Designing a nanobody against an HPt domain

The target is an HPt (histidine phosphotransfer) domain-containing protein from Cytophagales, and the sequence shown may be just one domain of it.

Target sequence: MYQLISPQTIIQYFGDDDEEMLREMIQIIIDTNLHDLKQLKQYYDNEEYAVIKKKCHKAKPSMSYVGAMKTRKLLEEIEGNLENSFDTYQELLRQIDIIEQELKNFLKSI

The site is almost entirely helical. It offers nonpolar and aromatic side chains (Y13, F14, M21, M25, I28, I29, P61, Y65), polar ones (T32, N33, H57, S62, S64), the bases K58 and R72, and the acids E24 and D17, the latter in a loop.

The binder is a nanobody of 114 residues, numbered sequentially rather than by an antibody scheme.

Starting design: QVQLVESGGGLVQAEGSLRLSCLVSGDTFDSIIFGWYRQAPGKQREFVARIFSDFLTDYADSVRGRFTISKDNSKKTLYLQMGSLQPEDTAVYYCRLQDADDYWGQGTQVTVSS

Structure prediction before any mutation:
């Protein structure tokens, strides 16, 4: 059971004909977009909002590809009000942890 | 807000080569599914190639080994290198950027003569 991701959406974007390609695409999302989003606190501490905006913007398509549309909305909220977004970022971190676990479970189920 | 501008189409002889370009306007070019599709007269639009990240490429069986999709992040340009062209490759070629929204270029005509 998936709260945040959609296996149907993942298959719609990436197909189900090549499990290794599907695994590689999902692993790239985990290792790049999700990893980067976990590391933003230092940029909030240093008021480096341009870096935060760039990292959030780059992650939005990947949230769509995995069907995490609630999480994509959080990224849009952060981008829209960077200086006041730390509480939203804390919620994003909770959702990213869930997304990563759900993606790993999805990979086991295929 | 996102615009895709294709170029490089034209008339080419069979067994020839052609490189299509797709200039992408927008804030980000990384971590997005880009693709090329084509539509021959009287046929449905069909998948040709796609790229996700620098390493993950996929091709239709009919073009595998002859066509190469690539991108240049500094130029925000998607490419399709087409080699060993055959008359059945004649079509309008479209680039595609796939986000939550779906963006297509205007298409560029490729005509392969015998």
């Amino acid at each position: 059971m998936y709260q945040l991701i959609s296996p149907q959406t993942i298959i719609q974007y990436f197909g189900d004909d090549d499990e290794e390609m599907l695994r590689e695409m999902i692993q790239i999302i985990i290792d790049t977009n999700l990893h980067d989003l976990k590391q933003l606190k230092q940029y909030y501490d240093n008021e480096e909002y341009a870096v935060i905006k760039k990292k959030c913007h780059k992650a939005k398509p990947s949230m769509s590809y995995v069907g995490a549309m609630k999480t994509r909305k959080l990224l849009e909220e952060i981008e829209g009000n960077l200086e006041n977004s730390f509480d939203t970022y804390q919620e994003l971190l909770r959702q990213i942890d869930i997304i990563e676990q759900e993606l790993k479970n999805f990979l086991k189920s295929i | 807000q996102v615009q895709l501008v294709e170029s490089g189409g034209g008339l080419v002889q069979a067994e020839g080569s052609l490189r299509l370009s797709c200039l992408v306007s927008g804030d980000t070019f990384d971590s997005i599914i880009f693709g090329w599709y084509r539509q021959a007269p009287g046929k449905q639009r069909e998948f040709v190639a796609r790229i996700f990240s620098d390493f993950l490429t996929d091709y239709a069986d009919s073009v595998r080994g002859r066509f190469t999709i690539s991108k240049d992040n500094s130029k925000k340009t998607l490419y399709l290198q087409m080699g060993s062209l055959q008359p059945e490759d004649t079509a309008v070629y479209y680039c595609r950027l796939q986000d939550a929204d779906d963006y297509w270029g205007q298409g560029t005509q490729v005509t392969v003569s015998s």

All structures and outcomes here are model predictions, and experiments might show otherwise. Each mutant is made from, and compared with, the best design so far, called the template. Edits always refer to the binder.

What does D58V do to predicted binding? It impairs it. D58, in CDR2, rests against the target's M21, and with valine there the binder has no reliably modelled position. Valine might seem a natural partner for methionine, so the old contact does not explain the loss.

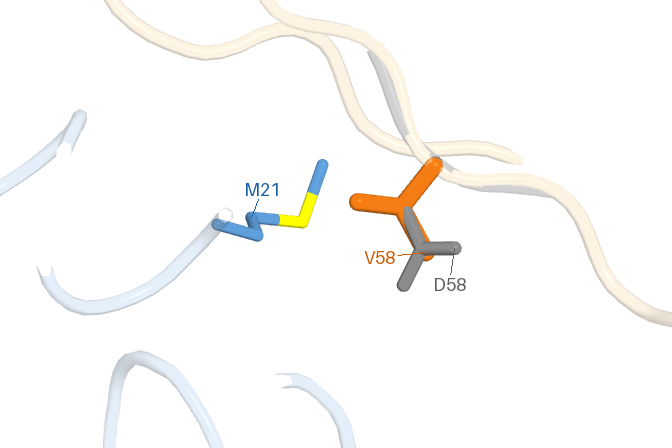
D58V overlaid on the template's pose near the target's M21, with the old side chain gray, the new one orange and target residues blue. The close-ups each come from a single predicted structure, whose polar contacts are dashed; the description keeps to bonds found in a majority of the models.

How does T57V fare against the template? It is predicted to fare about equally, and the template stays. Both residues only graze the target's M21 from CDR2. Valine keeps threonine's shape while replacing its hydroxyl with a methyl, which suggests that the hydroxyl matters little here.

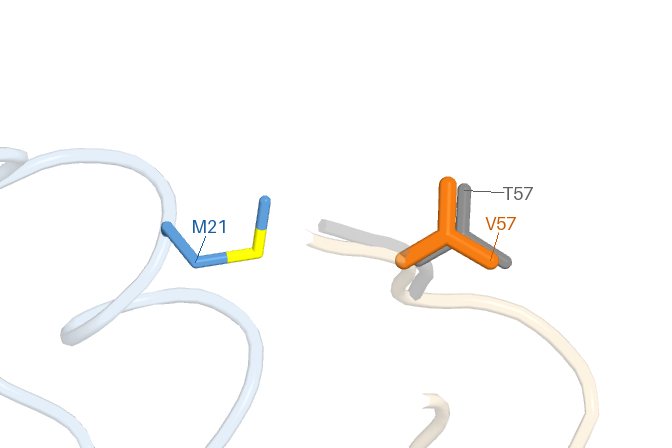
T57V beside the target's M21.

Following I33H+D99L, how does modelled binding compare? It is far worse, with no dependable pose. In the template, I33 of CDR1 nestles among the target's Y13, F14 and Y65, and its backbone hydrogen-bonds to Y65. D99 of CDR3 lies against P61, makes a backbone hydrogen bond to Y13 and forms a salt bridge with R72. Histidine brings polarity into an aromatic cluster and leucine removes a charge, so either could be responsible.

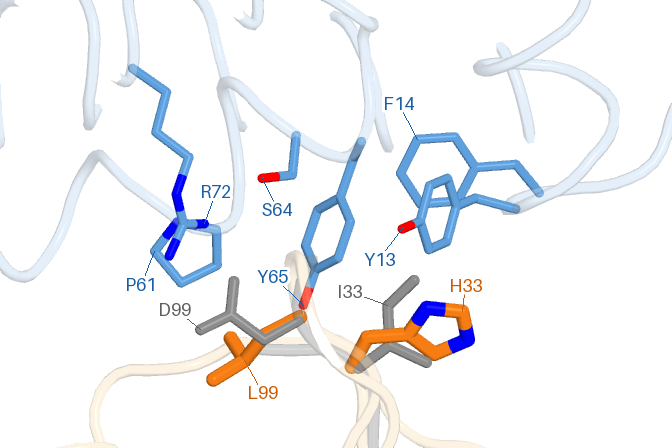
I33H+D99L overlaid on the template's pose, with the target's Y13, F14, P61, S64, Y65 and R72.

Does L56I+A100L compromise, preserve or strengthen binding? It is predicted to compromise it severely, leaving the binder's placement uncertain. L56 of CDR2 sits on the target helix bearing E24, M25 and I28, while A100 of CDR3 brushes Y13, S64 and R72. Isoleucine branches closer to the backbone and may fit that helix differently, or leucine may crowd position 100. This mutant cannot separate the two.

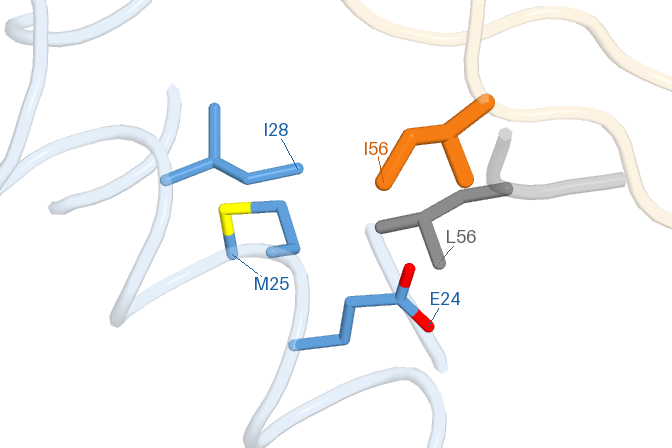
L56I with the target's E24, M25 and I28.

Would L56N be preferred over the template? No, the template is expected to bind far better, and the mutant settles into no clear pose. Asparagine is close to leucine in size, but its amide is a poor partner for the target's M25 and I28. This lone edit suggests that position 56 needs a nonpolar surface.

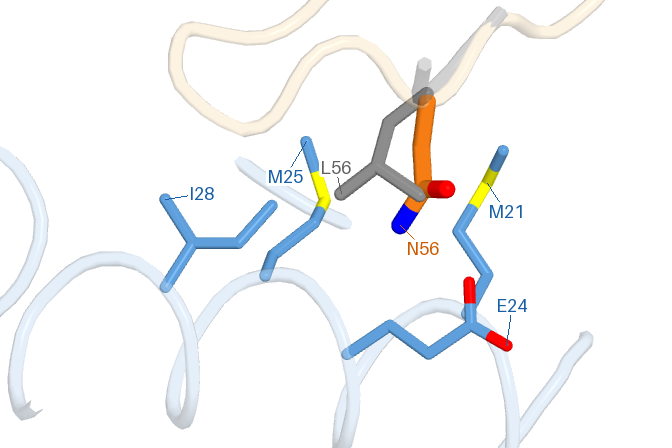
L56N overlaid on the template's pose, facing the target's M21, E24, M25 and I28.

What effect does S31P+L56S have on binding? It greatly impairs it in the prediction, and no trustworthy pose emerges. S31 of CDR1 lightly touches the target's N33, K58, P61 and Y65, and proline there would constrain the loop. Serine at 56 gives up most of the surface that meets E24, M25 and I28. That fits the asparagine result, though proline may share the blame.

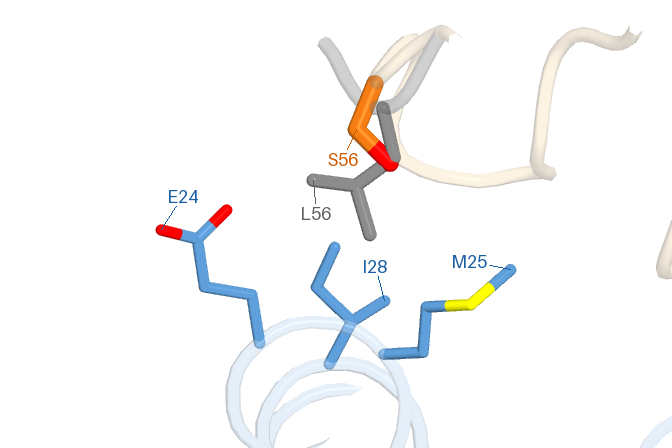
L56S overlaid on the template's pose, with the target's E24, M25 and I28.

How does R50L+T57D fare against the target? It is predicted to fare far worse, with its docking unresolved. Both CDR2 residues make only glancing contact in the template, R50 with the target's Y13 and T57 with M21, which does little to explain so large a loss. One possibility is electrostatic, since removing a base and adding an acid makes the loop more negative near a surface carrying D17 and E24.

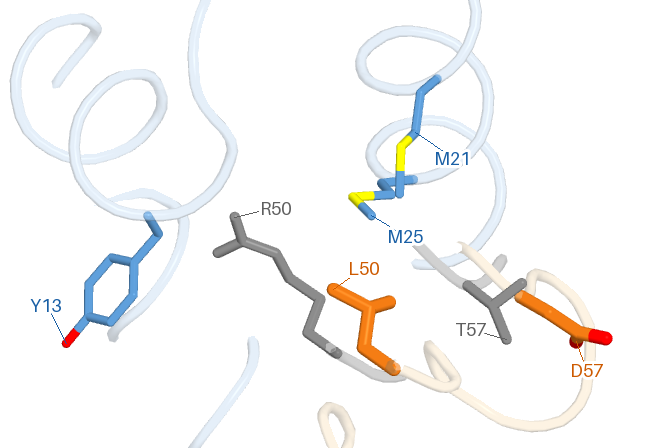
R50L+T57D with the target's Y13, M21 and M25.

After I32D+L56K, how does the binder compare with the template? Its computed binding is far worse, and it cannot be placed with confidence. I32 of CDR1 normally leans on the target's P61, whose ring offers nothing to a carboxylate. Lysine at 56 could in principle pair with E24, but it also brings charge toward M25 and I28. Both edits trade a nonpolar contact for a charge, and their shares of the loss are unknown.

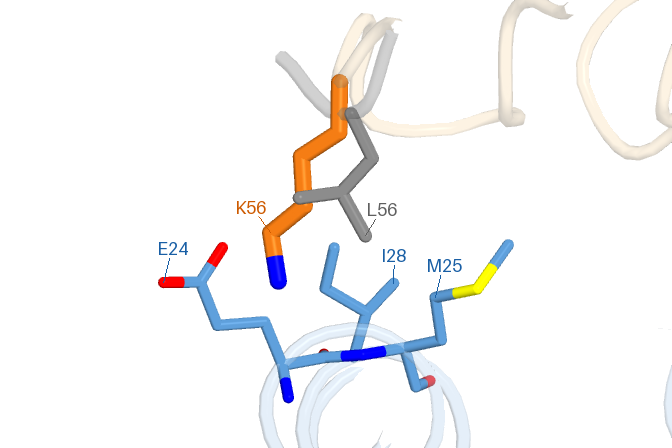
L56K overlaid on the template's pose, near the target's E24, M25 and I28.

Does L56M weaken binding, leave it intact or strengthen it? It sharply weakens predicted binding, and the pose becomes unreliable. Methionine is nonpolar like leucine, but unbranched and more flexible. Greasiness alone is evidently not enough against the target's E24, M25 and I28, and shape or rigidity probably matters too.

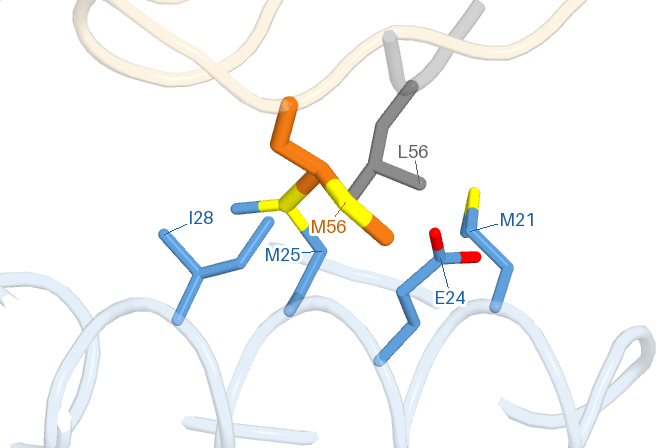
L56M with the target's M21, E24, M25 and I28.

Would S31P+D101Y be chosen over the template? No, the template is modelled as binding far better, and the mutant lacks a credible pose. D101 of CDR3 has no consistent target contact, and S31 only skims N33, K58, P61 and Y65. Lost contacts explain little, so altered loop shape is a plausible cause. Proline at 31 appears in both this setback and an earlier one, but never alone.

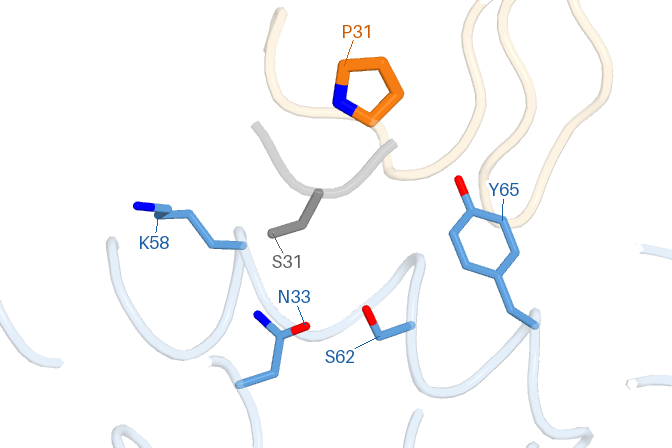
S31P overlaid on the template's pose, with the target's N33, K58, S62 and Y65.

What does A100G do to binding? It is predicted to improve it, and this mutant becomes the template. Glycine grazes the target's Y13, S64 and R72 just as alanine does. The difference appears next door, where the binder's D99 loses its backbone hydrogen bond to Y13 and its salt bridge with R72, and gains a backbone hydrogen bond to R72. That exchange is no obvious gain, but glycine's small size and flexibility may let CDR3 settle more comfortably.

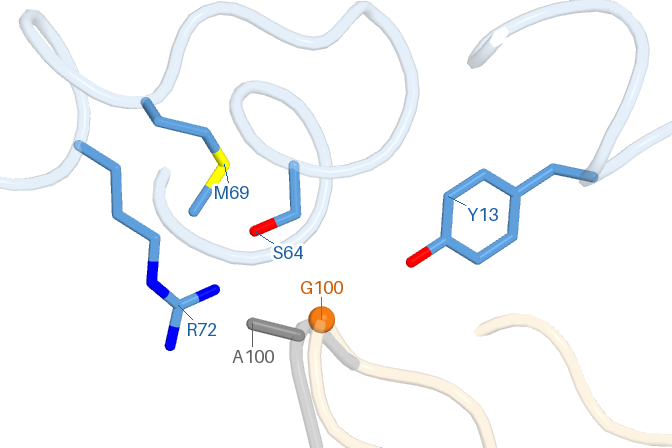
A100G with the target's Y13, S64, M69 and R72.

How does I33G+Q98I fare against this template? It fares far worse in the model, with no firm placement. Glycine strips away the side chain that meets the target's Y13, F14 and Y65. Q98 of CDR3 also lies against Y13, and both original residues make backbone hydrogen bonds to Y65. The pair probably disrupts a shared grip on the aromatic cluster, though neither edit is isolated.

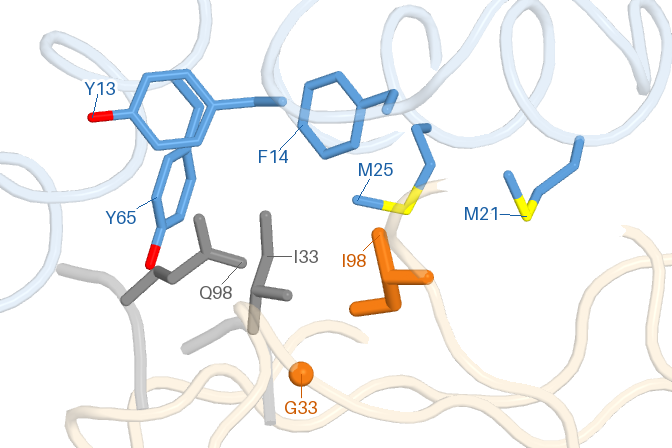
I33G+Q98I with the target's Y13, F14, M21, M25 and Y65.

Following S31D+D58K, how does binding compare? It is predicted to be far better, and both edits join A100G in the template. D58 sits close to the target's D17, a like charge, whereas K58 of the binder forms a salt bridge with it. Position 31 shifts from brushing P61 and Y65 to brushing I28, T32, N33 and Y65, and the binder's L56 loses a contact with M21.

Turning repulsion into attraction is the likeliest explanation, although S31D may contribute. It would also fit D58V, which removes the acid but offers D17 no partner.

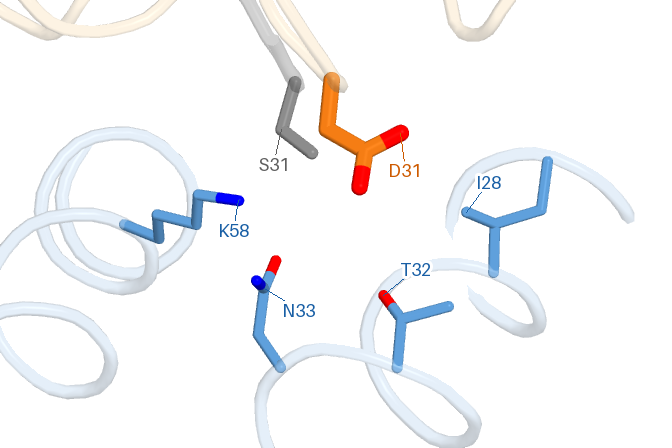
S31D with the target's I28, T32, N33 and K58.

Is binding compromised, maintained or strengthened by F52P+D99Y? It is badly compromised in the prediction, which yields no convincing pose. F52 of CDR2 spreads its ring across the target's M25, I28 and Y65, a reach that proline cannot match. D99 meets P61 and hydrogen-bonds through the backbone to R72, and tyrosine puts a bulky neutral ring beside that base. Either edit could do the damage.

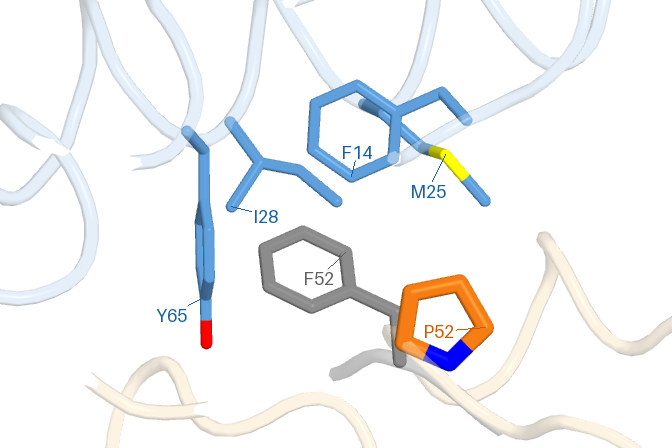
F52P overlaid on the template's pose, with the target's F14, M25, I28 and Y65.

Would G100D be preferred for engaging the target? No, the template is expected to bind far better. Yet aspartate turns light contacts into a hydrogen bond with the target's S64 and a salt bridge with R72. The binder's D31 also gains a hydrogen bond to N33, R50 a salt bridge with D17, and L56 a contact with M21, while D99 loses its backbone bond to R72.

These contacts do not account for the result. Perhaps CDR3 needs glycine's freedom, or a further acid between D99 and D101 is costly. Extra bonds do not guarantee a better design.

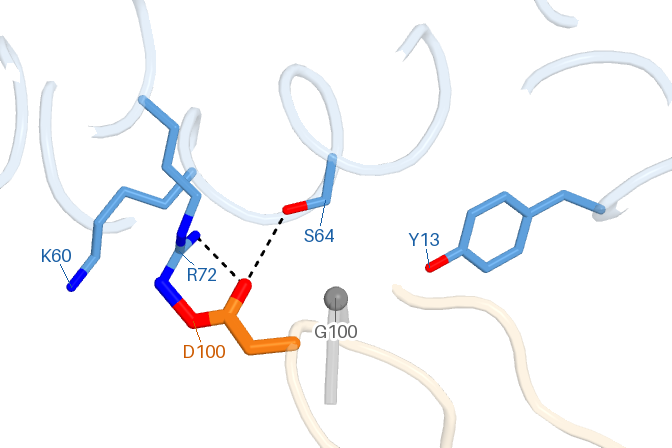
G100D with the target's Y13, K60, S64 and R72.

What effect does I32T+F52V have? It greatly impairs modelled binding. Threonine keeps the contact with the target's P61, but valine reaches only M25, giving up I28 and Y65. The binder's R50 also leaves F14, while its K58 presses closer against D17. The shrunken footprint at 52 is the most visible cause, though a cost from threonine cannot be excluded.

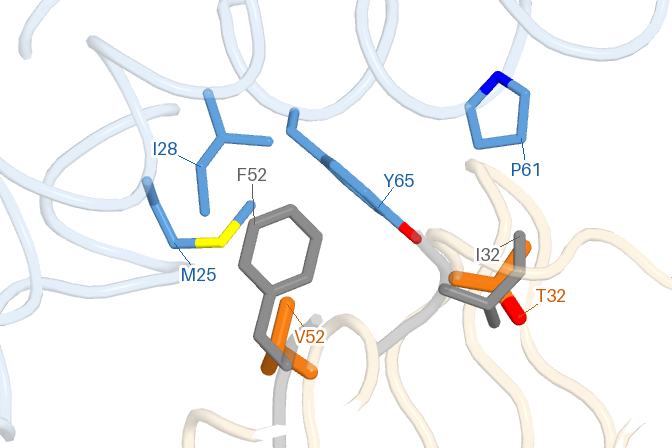
I32T+F52V with the target's M25, I28, P61 and Y65.

How does S53M+L56F fare against the template? It is predicted to fare better, and both edits are kept. In CDR2, methionine retains serine's contact with the target's I28 while offering more nonpolar surface. Phenylalanine covers E24, M25 and I28 as leucine does, and extends to M21. The binder's D31 gains a hydrogen bond to N33 and a contact with the target's K58. R50 swaps its packing against F14 for a hydrogen bond to that residue's backbone, and F52 loses I28.

A broad, rigid ring may suit this helix in a way that flexible methionine at 56 does not, but the credit cannot be divided between the edits.

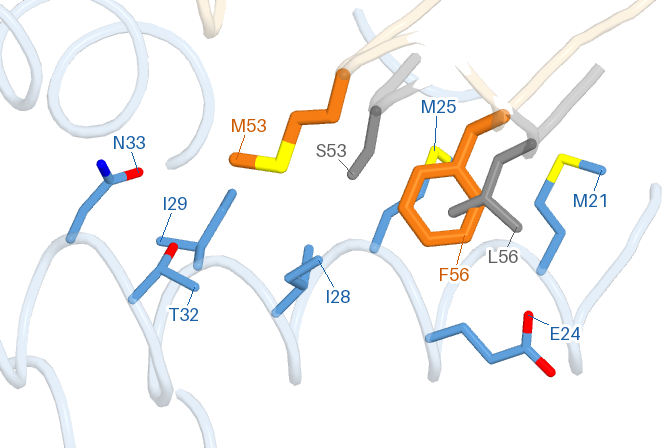
S53M+L56F with the target's M21, E24, M25, I28, I29, T32 and N33.

The best design overall is S31D+S53M+L56F+D58K+A100G. It has a confidently modelled interface and is predicted to bind far better than the start.

Final design: QVQLVESGGGLVQAEGSLRLSCLVSGDTFDDIIFGWYRQAPGKQREFVARIFMDFFTKYADSVRGRFTISKDNSKKTLYLQMGSLQPEDTAVYYCRLQDGDDYWGQGTQVTVSS

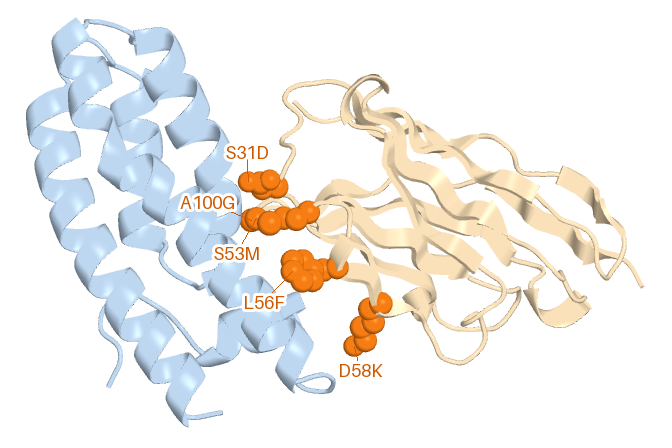
The whole final complex, with the target pale blue, the binder pale orange and side chains that differ from the start as orange spheres.

The predictions favor a nonpolar core with well-placed polar partners around it. The binder's I33 and Q98 hold the target's aromatic cluster, each with a backbone hydrogen bond to Y65. A large aromatic at 52 spans F14, M25, I29 and Y65, while M53 meets I28. Position 56 does best with leucine or, alongside M53, phenylalanine over the helix running from M21 to I28. I32 and D99 both rest on P61.

At the rim, the predictions favor lysine at 58 opposite the target's D17, and glycine at 100 beside D99's backbone bond to R72. The best design also uses hydrogen bonds from D31 to N33, D27 to H57 and R50 to the backbone of F14, although their separate worth is untested. Position 57 accepts threonine or valine.

The clearest things to avoid are asparagine or methionine at 56, valine at 58 and aspartate at 100. Paired edits also caution against an acid facing D17, proline at 31, a smaller residue at 52, and replacing I32, I33, R50, Q98 or D99.